A helical surface that mixes aliphatic side chains with lysines and carboxylates poses a double problem: a binder must cover the nonpolar atoms while accommodating the charges around them. Here that surface belongs to the bacterial large ribosomal subunit protein uL29, and the binder is an antibody Fv. All structures and outcomes below are model predictions, untested by experiment.

Target sequence: MKFKELKSKPEAELNKVLNELRDKLRELRFKVTSKQLKNLRDVRETKKTIARILTLLKQKTQELKIRNNSANDQK

Starting Fv: VH: QVQLQESGPGLVAPSQSLSITCTVSGFSFDFYEFNWVRQPPGKGLEWLGMIKISGRTNYNSALKSRLSISKDNSKSQVFLKMNSLHTDDTARYYCARSYGSGLAYWGQGTTVTVSS VL: DIVLTQSPASLSASVGETVTITCRASGNARNSLAWYQQKQGKSPQLLVYYASRLADGVPSRFSGSGSGTQYSLKINSLQPDDFGSYYCQHSSDTSTFGGGTKLEIK

Co-folded model of the target and the binder:
Amino acid sequence: MKFKELKSKPEAELNKVLNELRDKLRELRFKVTSKQLKNLRDVRETKKTIARILTLLKQKTQELKIRNNSANDQK
Amino acid sequence: QVQLQESGPGLVAPSQSLSITCTVSGFSFDFYEFNWVRQPPGKGLEWLGMIKISGRTNYNSALKSRLSISKDNSKSQVFLKMNSLHTDDTARYYCARSYGSGLAYWGQGTTVTVSS
Amino acid sequence: DIVLTQSPASLSASVGETVTITCRASGNARNSLAWYQQKQGKSPQLLVYYASRLADGVPSRFSGSGSGTQYSLKINSLQPDDFGSYYCQHSSDTSTFGGGTKLEIK
């Protein structure tokens, strides 16, 4: 999934995609017994996409904390 | 080049089952969600259901008892099955890939006519 | 399930005019709303997603707005190529389309 598409998603949608990818990764791990190159590449790409989503979620959490602190300060 | 192409039976008798295949090319099939949408002649769009990355599905609640969506990641194909066809199921059937809150990539659609 | 009521059902306008199509949701759609253009005999094309974000390649004379239960698609300076049907769509775990708006160029 392209980074632009992931970055555009709200936090709730990112969490849904994260859960879907974790389920996919679990299924792929059961299939790795054949050690086919496609299955290994799929594991790698799934892990990379999960890492990107976790980074985006952390960034959104940091952005929310900064905005909430600014709003409270303006009271 | 992202392409989706539907292939279906064309003409089907009432009470029979419909099977349509969507073949996808031009991107990593495994990392996207796919939707089925139909459009009766001269009428609007109706969402049928979708299949998620994990293979979990969600369906239009009015049609859920008759629908089955599946996929084969190794063939980059999404499948729609609809049971107990009526003449009202006559429509153009599309597959489409999710993009944000919408559907950015559509096939050209395949027409299915349900008639005696 | 959220129901979308799209208005008007049909609209006739001249080239150069500005038109607005509305989509009312039966409950809070949480900006999970998209707009489509469909020309006769063609597949739908995404115009707007997340209520206000333009899809790639869509001219800036199209704009989406709204929140909660009220959403709009605005087309500034209508061009001859803009005639066709327009649909809104809400997505959550399931999805639904509005009834459509047919835009005819006068």

Numbering is sequential along each chain. Binder residues are marked heavy or light, and all others belong to the target. Each mutant is compared with the parent sequence, the best design up to that point.

## Mutant 1

Heavy F31Y adds a hydroxyl to a ring lying against L21, K24, E45 and T46, while heavy Y99E replaces a ring touching E5. The pair is predicted to weaken binding. No reliable pose emerges, so repulsion from E5 is only a possible cause.

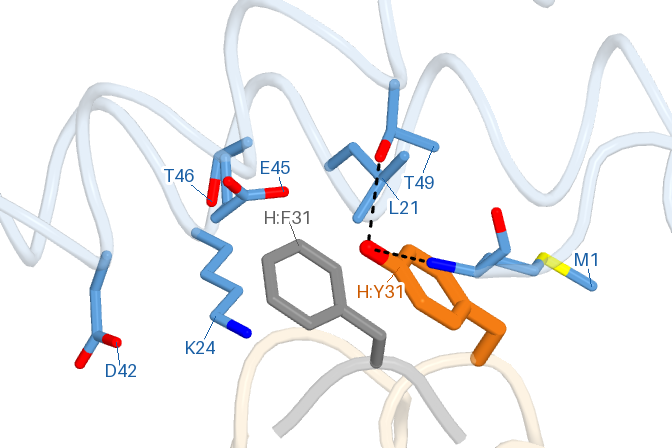
Heavy F31Y near L21, E45 and T46, with the old side chain gray, the new one orange and target residues blue. Throughout, dashed lines are the polar contacts of just the one model drawn; the text follows the consensus of the predictions, so the two can differ.

## Mutant 2

Heavy I53N and heavy R56H alter a contact with L21 and K24 and salt bridges to E20 and D23, respectively. The calculation strongly disfavors them. The complex is uncertain, but nonpolar packing and charge pairing plausibly both suffer.

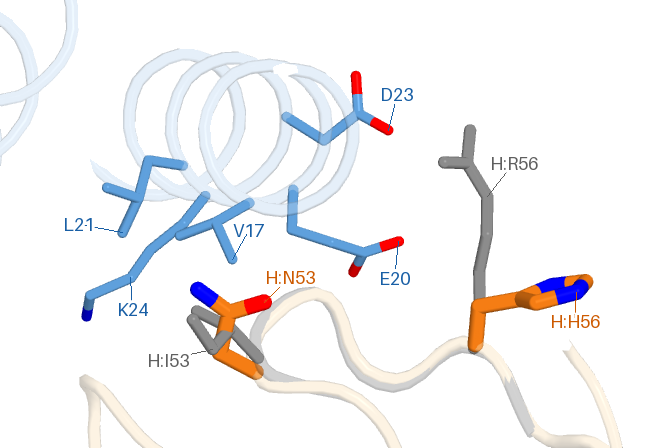
Heavy I53N and R56H, overlaid on the parent pose near E20, L21, D23 and K24.

## Mutant 3

Heavy F31Y, beside L21, now accompanies light Y50P, which removes a ring resting on K9 and P10. Affinity is expected to fall sharply. The model cannot place this mutant reliably, leaving the cause open.

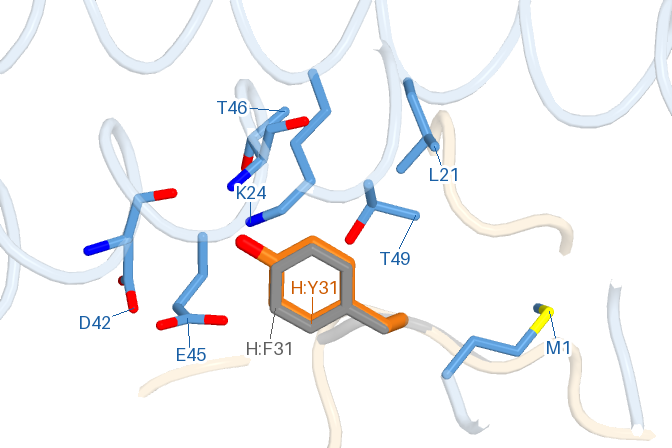
Heavy F31Y, overlaid on the parent pose near L21 and T46.

## Mutant 4

Heavy Y99W enlarges the ring touching E5, and heavy G102P replaces a glycine with no steady contact. Together they are predicted to strengthen binding, and both are kept. The pose shifts, and the indole lies among target M1, L6, K9, E13, L14, V17 and I53, while the proline grazes E13. Burying this largely nonpolar patch probably outweighs the loss of bonds from heavy S54 and heavy R56 to E20, though proline may also help by stiffening the loop.

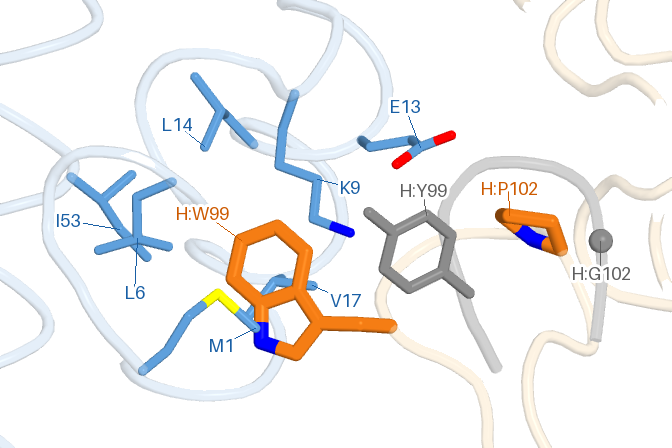
Heavy Y99W and G102P near L6, E13 and V17, with the old binder overlaid on the new pose.

## Mutant 5

Heavy E33S removes a carboxylate pressed against E20, and heavy A104D changes a residue without steady target contact. The combination is expected to enhance affinity and joins the parent sequence. The serine hydrogen-bonds to E20, heavy F31 reaches T49, and heavy S101 gains a backbone hydrogen bond to E13. Relief of charge repulsion is the likely reason, although the aspartate, still out of contact, could act indirectly.

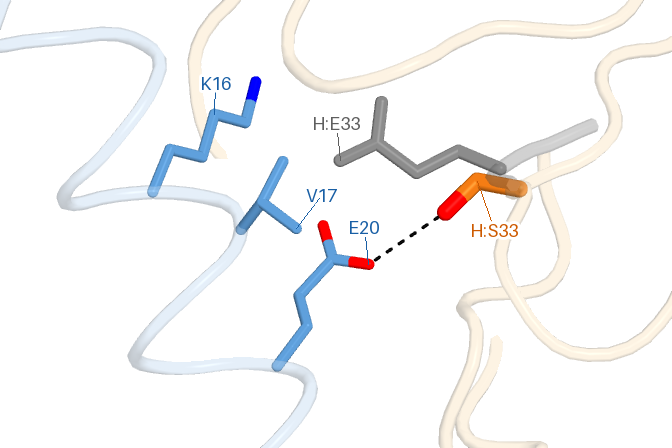
Heavy E33S beside K16, V17 and E20.

## Mutant 6

Heavy D30T replaces an acid that makes a backbone hydrogen bond to K24 but sits near D42. Heavy S54G removes a side chain touching D23 and K24. The pair is predicted to be beneficial and is carried forward. Threonine keeps the backbone bond and adds hydrogen bonds to K24 and D42, the glycine makes little contact, and heavy R56 pairs with D23. Again, a hydroxyl seems to suit a place where two acids faced each other.

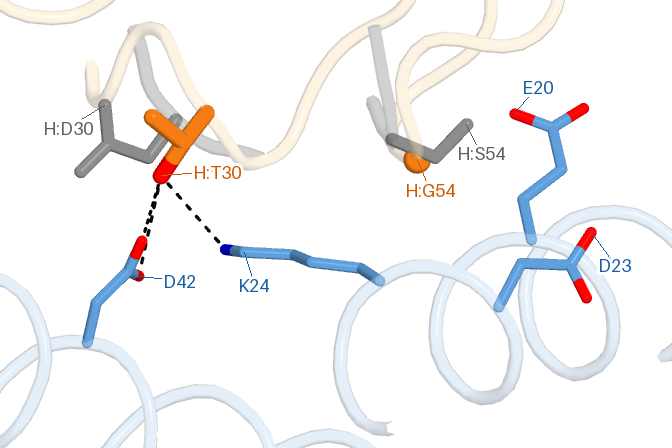
Heavy D30T and S54G with D23, K24 and D42.

## Mutant 7

Heavy W99E puts an acid in place of the indole covering the nonpolar patch. Light R53D reverses the charge of a residue that touches P10 and hydrogen-bonds to the S8 backbone. The changes are predicted to be highly deleterious. The glutamate forms a salt bridge with K9 but approaches E5 and abandons target L6, L14 and I53, while the S8 bond disappears. One new ion pair apparently cannot repay these losses.

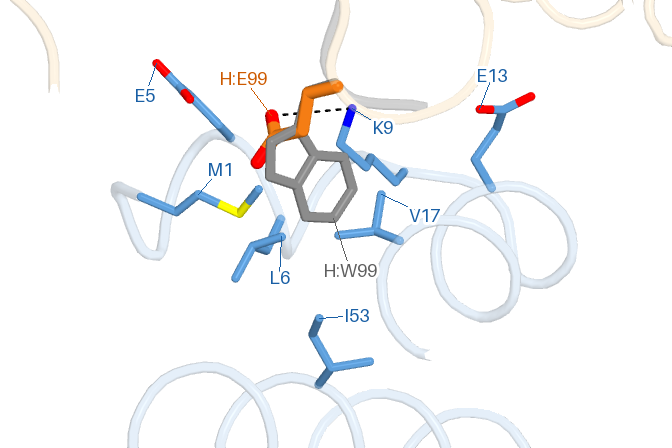
Heavy W99E among E5, L6, K9 and V17.

## Mutant 8

Heavy G54S restores serine where glycine grazes E20 and K24, and heavy W99F shrinks the ring on the nonpolar patch. This mutant is expected to reduce affinity. Serine touches D23, while phenylalanine falls short of target L14 and I53, suggesting that reach matters as well as aromatic character.

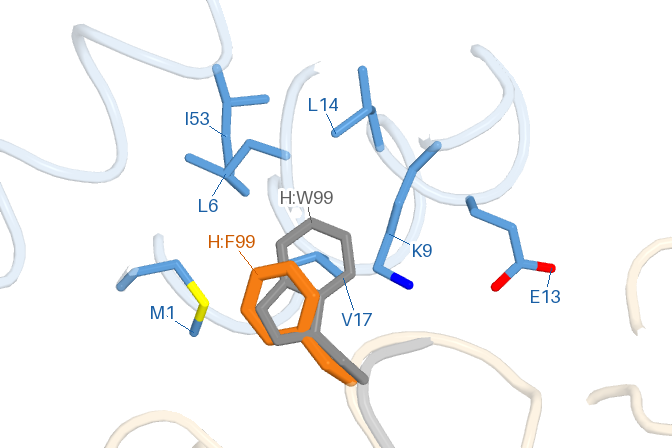
Heavy W99F near target L14, V17 and I53.

## Mutant 9

Heavy F31Y modifies the ring now seated against L21, E45, T46 and T49, and light S91L replaces a serine brushing K16. The calculation disfavors the pair. Tyrosine hydrogen-bonds to the T46 backbone but packs only against L21, the leucine finds no partner, and heavy T30 loses D42. The extra hydroxyl may push the ring from its seat.

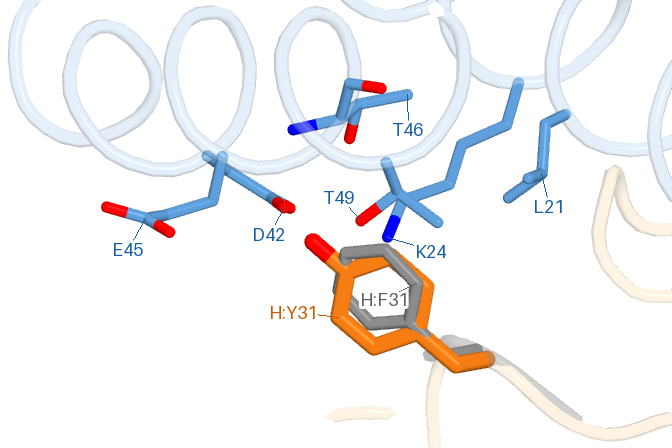
Heavy F31Y beside L21, D42 and T46.

## Mutant 10

Heavy F31Y, at the same seat, is combined with heavy G100W, where glycine skims E13, K16 and V17. Binding is predicted to weaken greatly. No dependable pose results, though an indole may simply not fit where glycine approaches the helix.

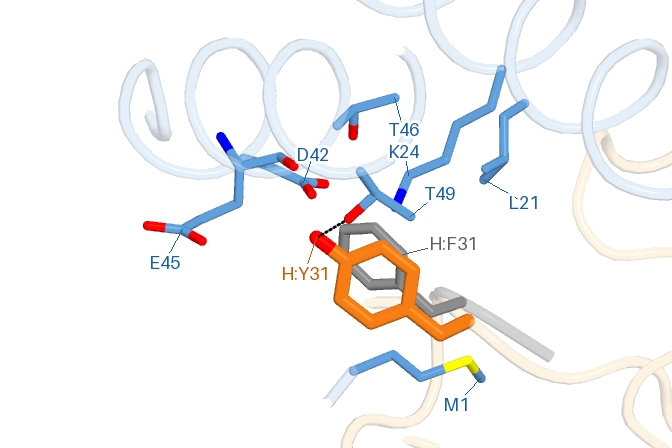
Heavy F31Y with L21, E45 and T49.

## Mutant 11

Light Y49L replaces a framework ring lying on P10, alongside heavy F31Y next to L21. The two are predicted to be very harmful. Tyrosine touches T49 and bonds to the E45 backbone but leaves L21, and leucine leaves P10. Losing packing at two separate sites probably explains the cost.

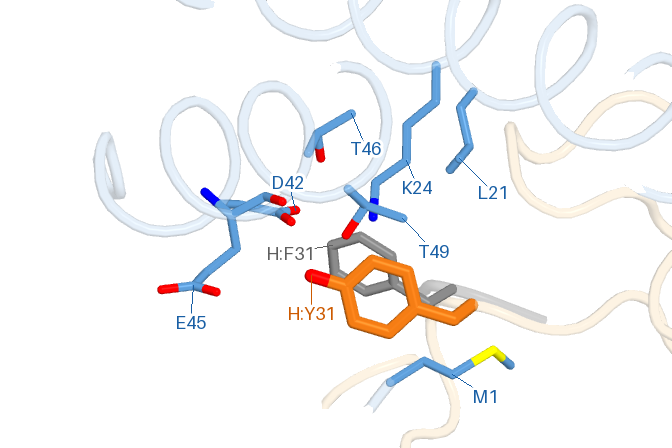
Heavy F31Y near L21, E45 and T49.

## Mutant 12

Heavy F31I and heavy G100T put branched side chains in place of the ring on L21 and the glycine near V17. A large loss of affinity is expected. The pose is unresolved, so contacts offer no explanation.

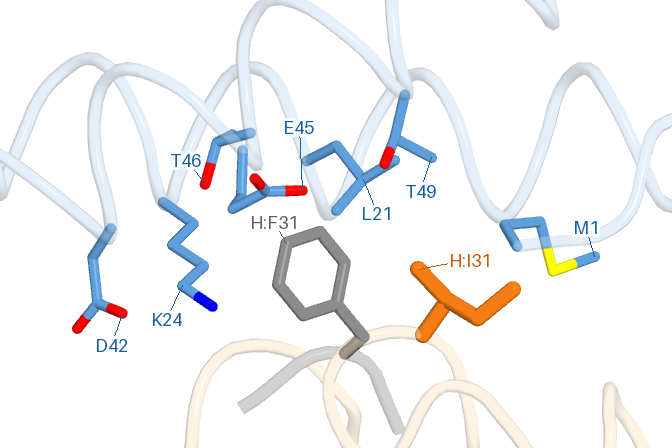
Heavy F31I near L21, T46 and T49.

## Mutant 13

Heavy R56G removes the arginine paired with D23, and light Y50F takes the hydroxyl from a ring on P10 and A12. The result is predicted to be neutral, and the parent sequence stays. Phenylalanine keeps both contacts. The lost salt bridge seems to be worth little, as is common near solvent.

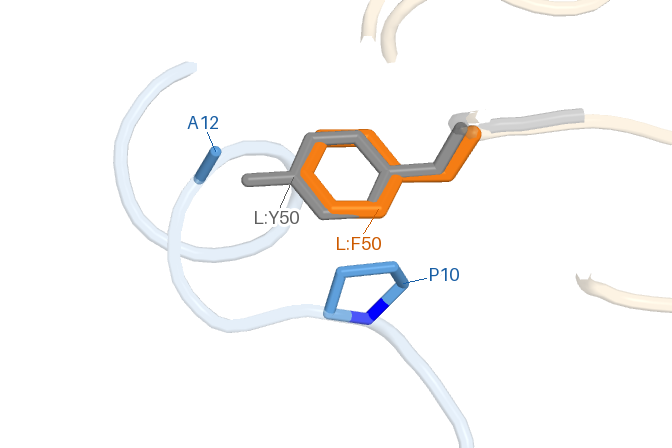
Light Y50F beside P10 and A12.

## Mutant 14

Heavy T30E replaces the hydrogen-bond partner of K24 and D42, and heavy Y32I replaces a ring touching M1. This combination is strongly disfavored by the calculation. Those contacts vanish, and heavy W99 slips from target L14 and I53. Renewed repulsion from D42 probably contributes.

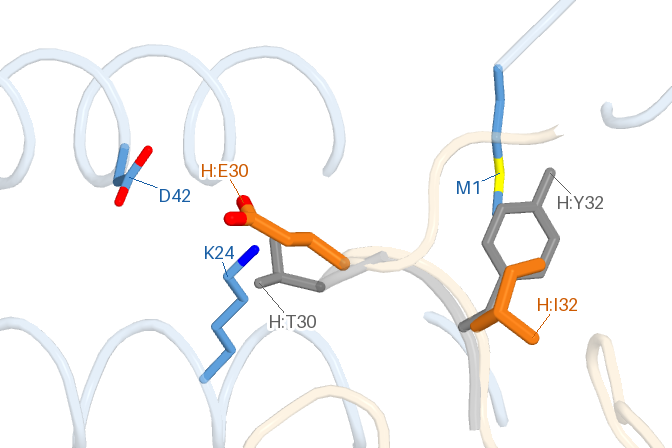
Heavy T30E and Y32I with M1, K24 and D42.

## Mutant 15

Heavy T30N offers K24 and D42 an amide instead of a hydroxyl, while heavy I53V shortens a side chain against E20, L21 and K24. Weaker binding is predicted. Asparagine keeps only the backbone bond to K24, and valine loses L21 and a backbone bond to E20. Even conservative replacements appear to miss the required geometry.

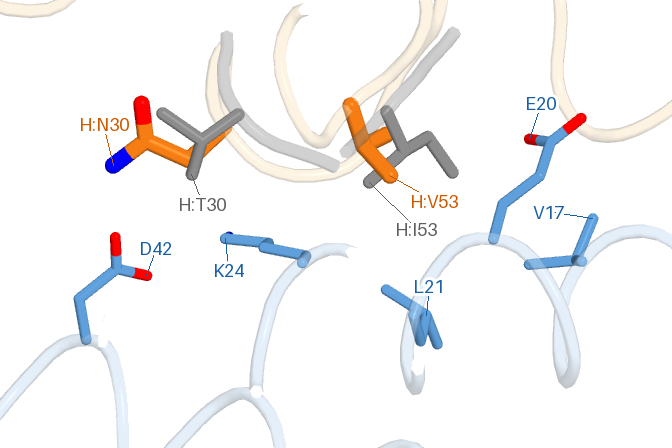
Heavy I53V and T30N with E20, L21, K24 and D42.

## Mutant 16

Heavy F31P and light Y49P substitute proline for the rings on L21 and P10, respectively. They are predicted to be severely deleterious. Neither proline holds a contact, and heavy T30 loses its hydrogen bonds, perhaps because its new neighbor distorts the loop.

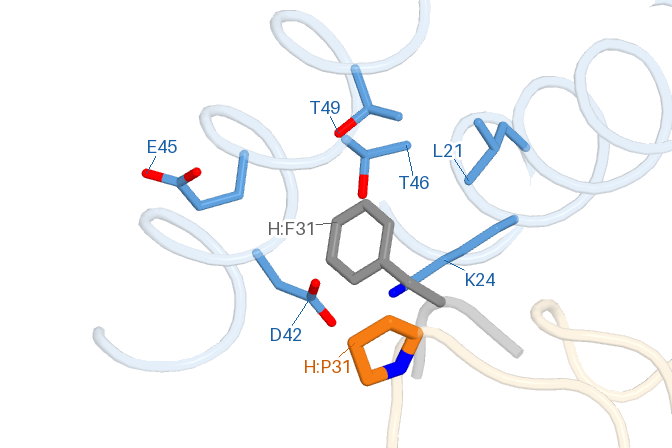
Heavy F31P near L21, K24 and D42.

## Mutant 17

Heavy K52D reverses a charge lying against E20, and light Y50S removes the ring on P10 and A12. The changes are predicted to be harmless, but bring no gain and are not kept. The aspartate sits near E20, and the serine only brushes P10 and E13. These contacts do not explain the tolerance, although a regained bond from heavy S33 to E20 may compensate.

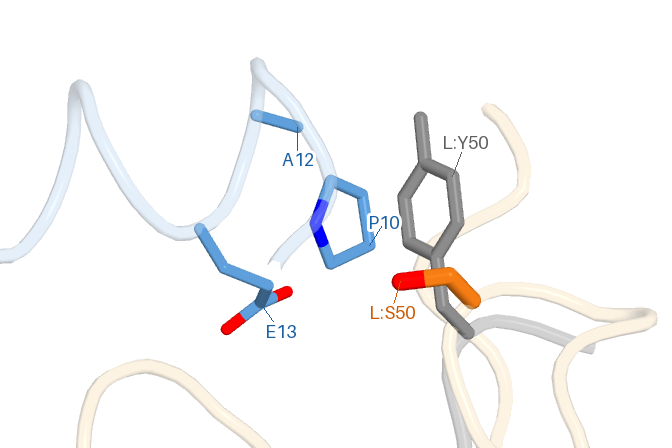
Light Y50S near P10, A12 and E13.

## Mutant 18

Heavy F31W enlarges the ring on L21, E45, T46 and T49, while light Y49P again removes the ring on P10. The pair is expected to reduce affinity. Tryptophan retains the old contacts, adds K24 and bonds to D42, but proline makes no contact, heavy T30 loses D42, and heavy W99 loses target L14 and I53. The penalty is smaller than in mutant 16, which differs only at heavy 31, so tryptophan appears to suit that position better than proline.

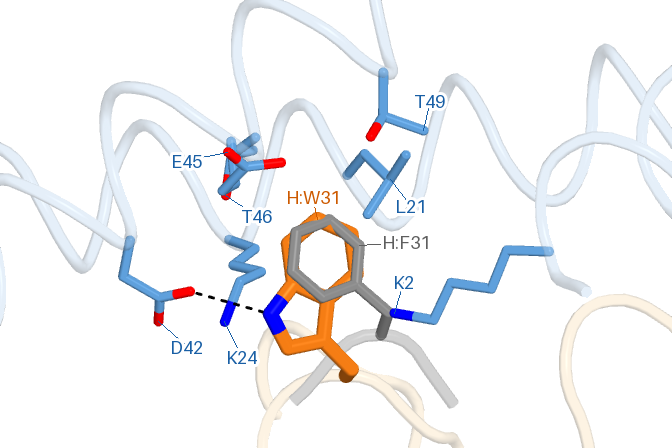
Heavy F31W among L21, K24, D42 and T49.

## What the predictions favor

The best design is mutant 6, which carries the heavy-chain changes D30T, E33S, S54G, Y99W, G102P and A104D. The calculation favors it far above the starting Fv and models its interface with confidence.

Final sequence: VH: QVQLQESGPGLVAPSQSLSITCTVSGFSFTFYSFNWVRQPPGKGLEWLGMIKIGGRTNYNSALKSRLSISKDNSKSQVFLKMNSLHTDDTARYYCARSWGSPLDYWGQGTTVTVSS VL: DIVLTQSPASLSASVGETVTITCRASGNARNSLAWYQQKQGKSPQLLVYYASRLADGVPSRFSGSGSGTQYSLKINSLQPDDFGSYYCQHSSDTSTFGGGTKLEIK

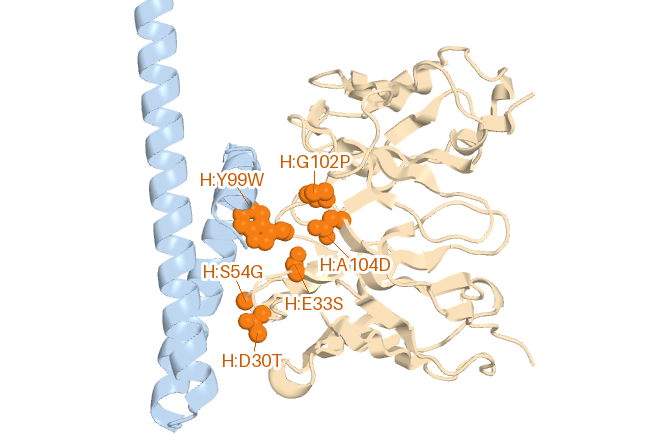
The final complex, with the target pale blue, the binder pale orange and side chains that differ from the start as orange spheres.

Because the changes come in pairs, individual roles are inferred. The predictions favor two aromatic anchors: tryptophan at heavy 99, long enough to reach target L14 and I53, and phenylalanine at heavy 31, against L21, E45, T46 and T49. Heavy I53 on L21, heavy Y32 on M1, light Y49 on P10 and light R53 at the S8 backbone appear to support them.

Facing the target's acids, small hydroxyl side chains are favored: threonine at heavy 30 for D42 and K24, and serine at heavy 33 near E20. Heavy S101 similarly bonds to E13 and K16. Heavy 52, heavy 56 and light 50 seem tolerant of change.

The predictions argue against acids at heavy 30, 33 and 99, a smaller ring at heavy 99, and added bulk at heavy G100. Every mutant that replaces heavy F31 or light Y49 is also disfavored, even when the new residue gains a hydrogen bond.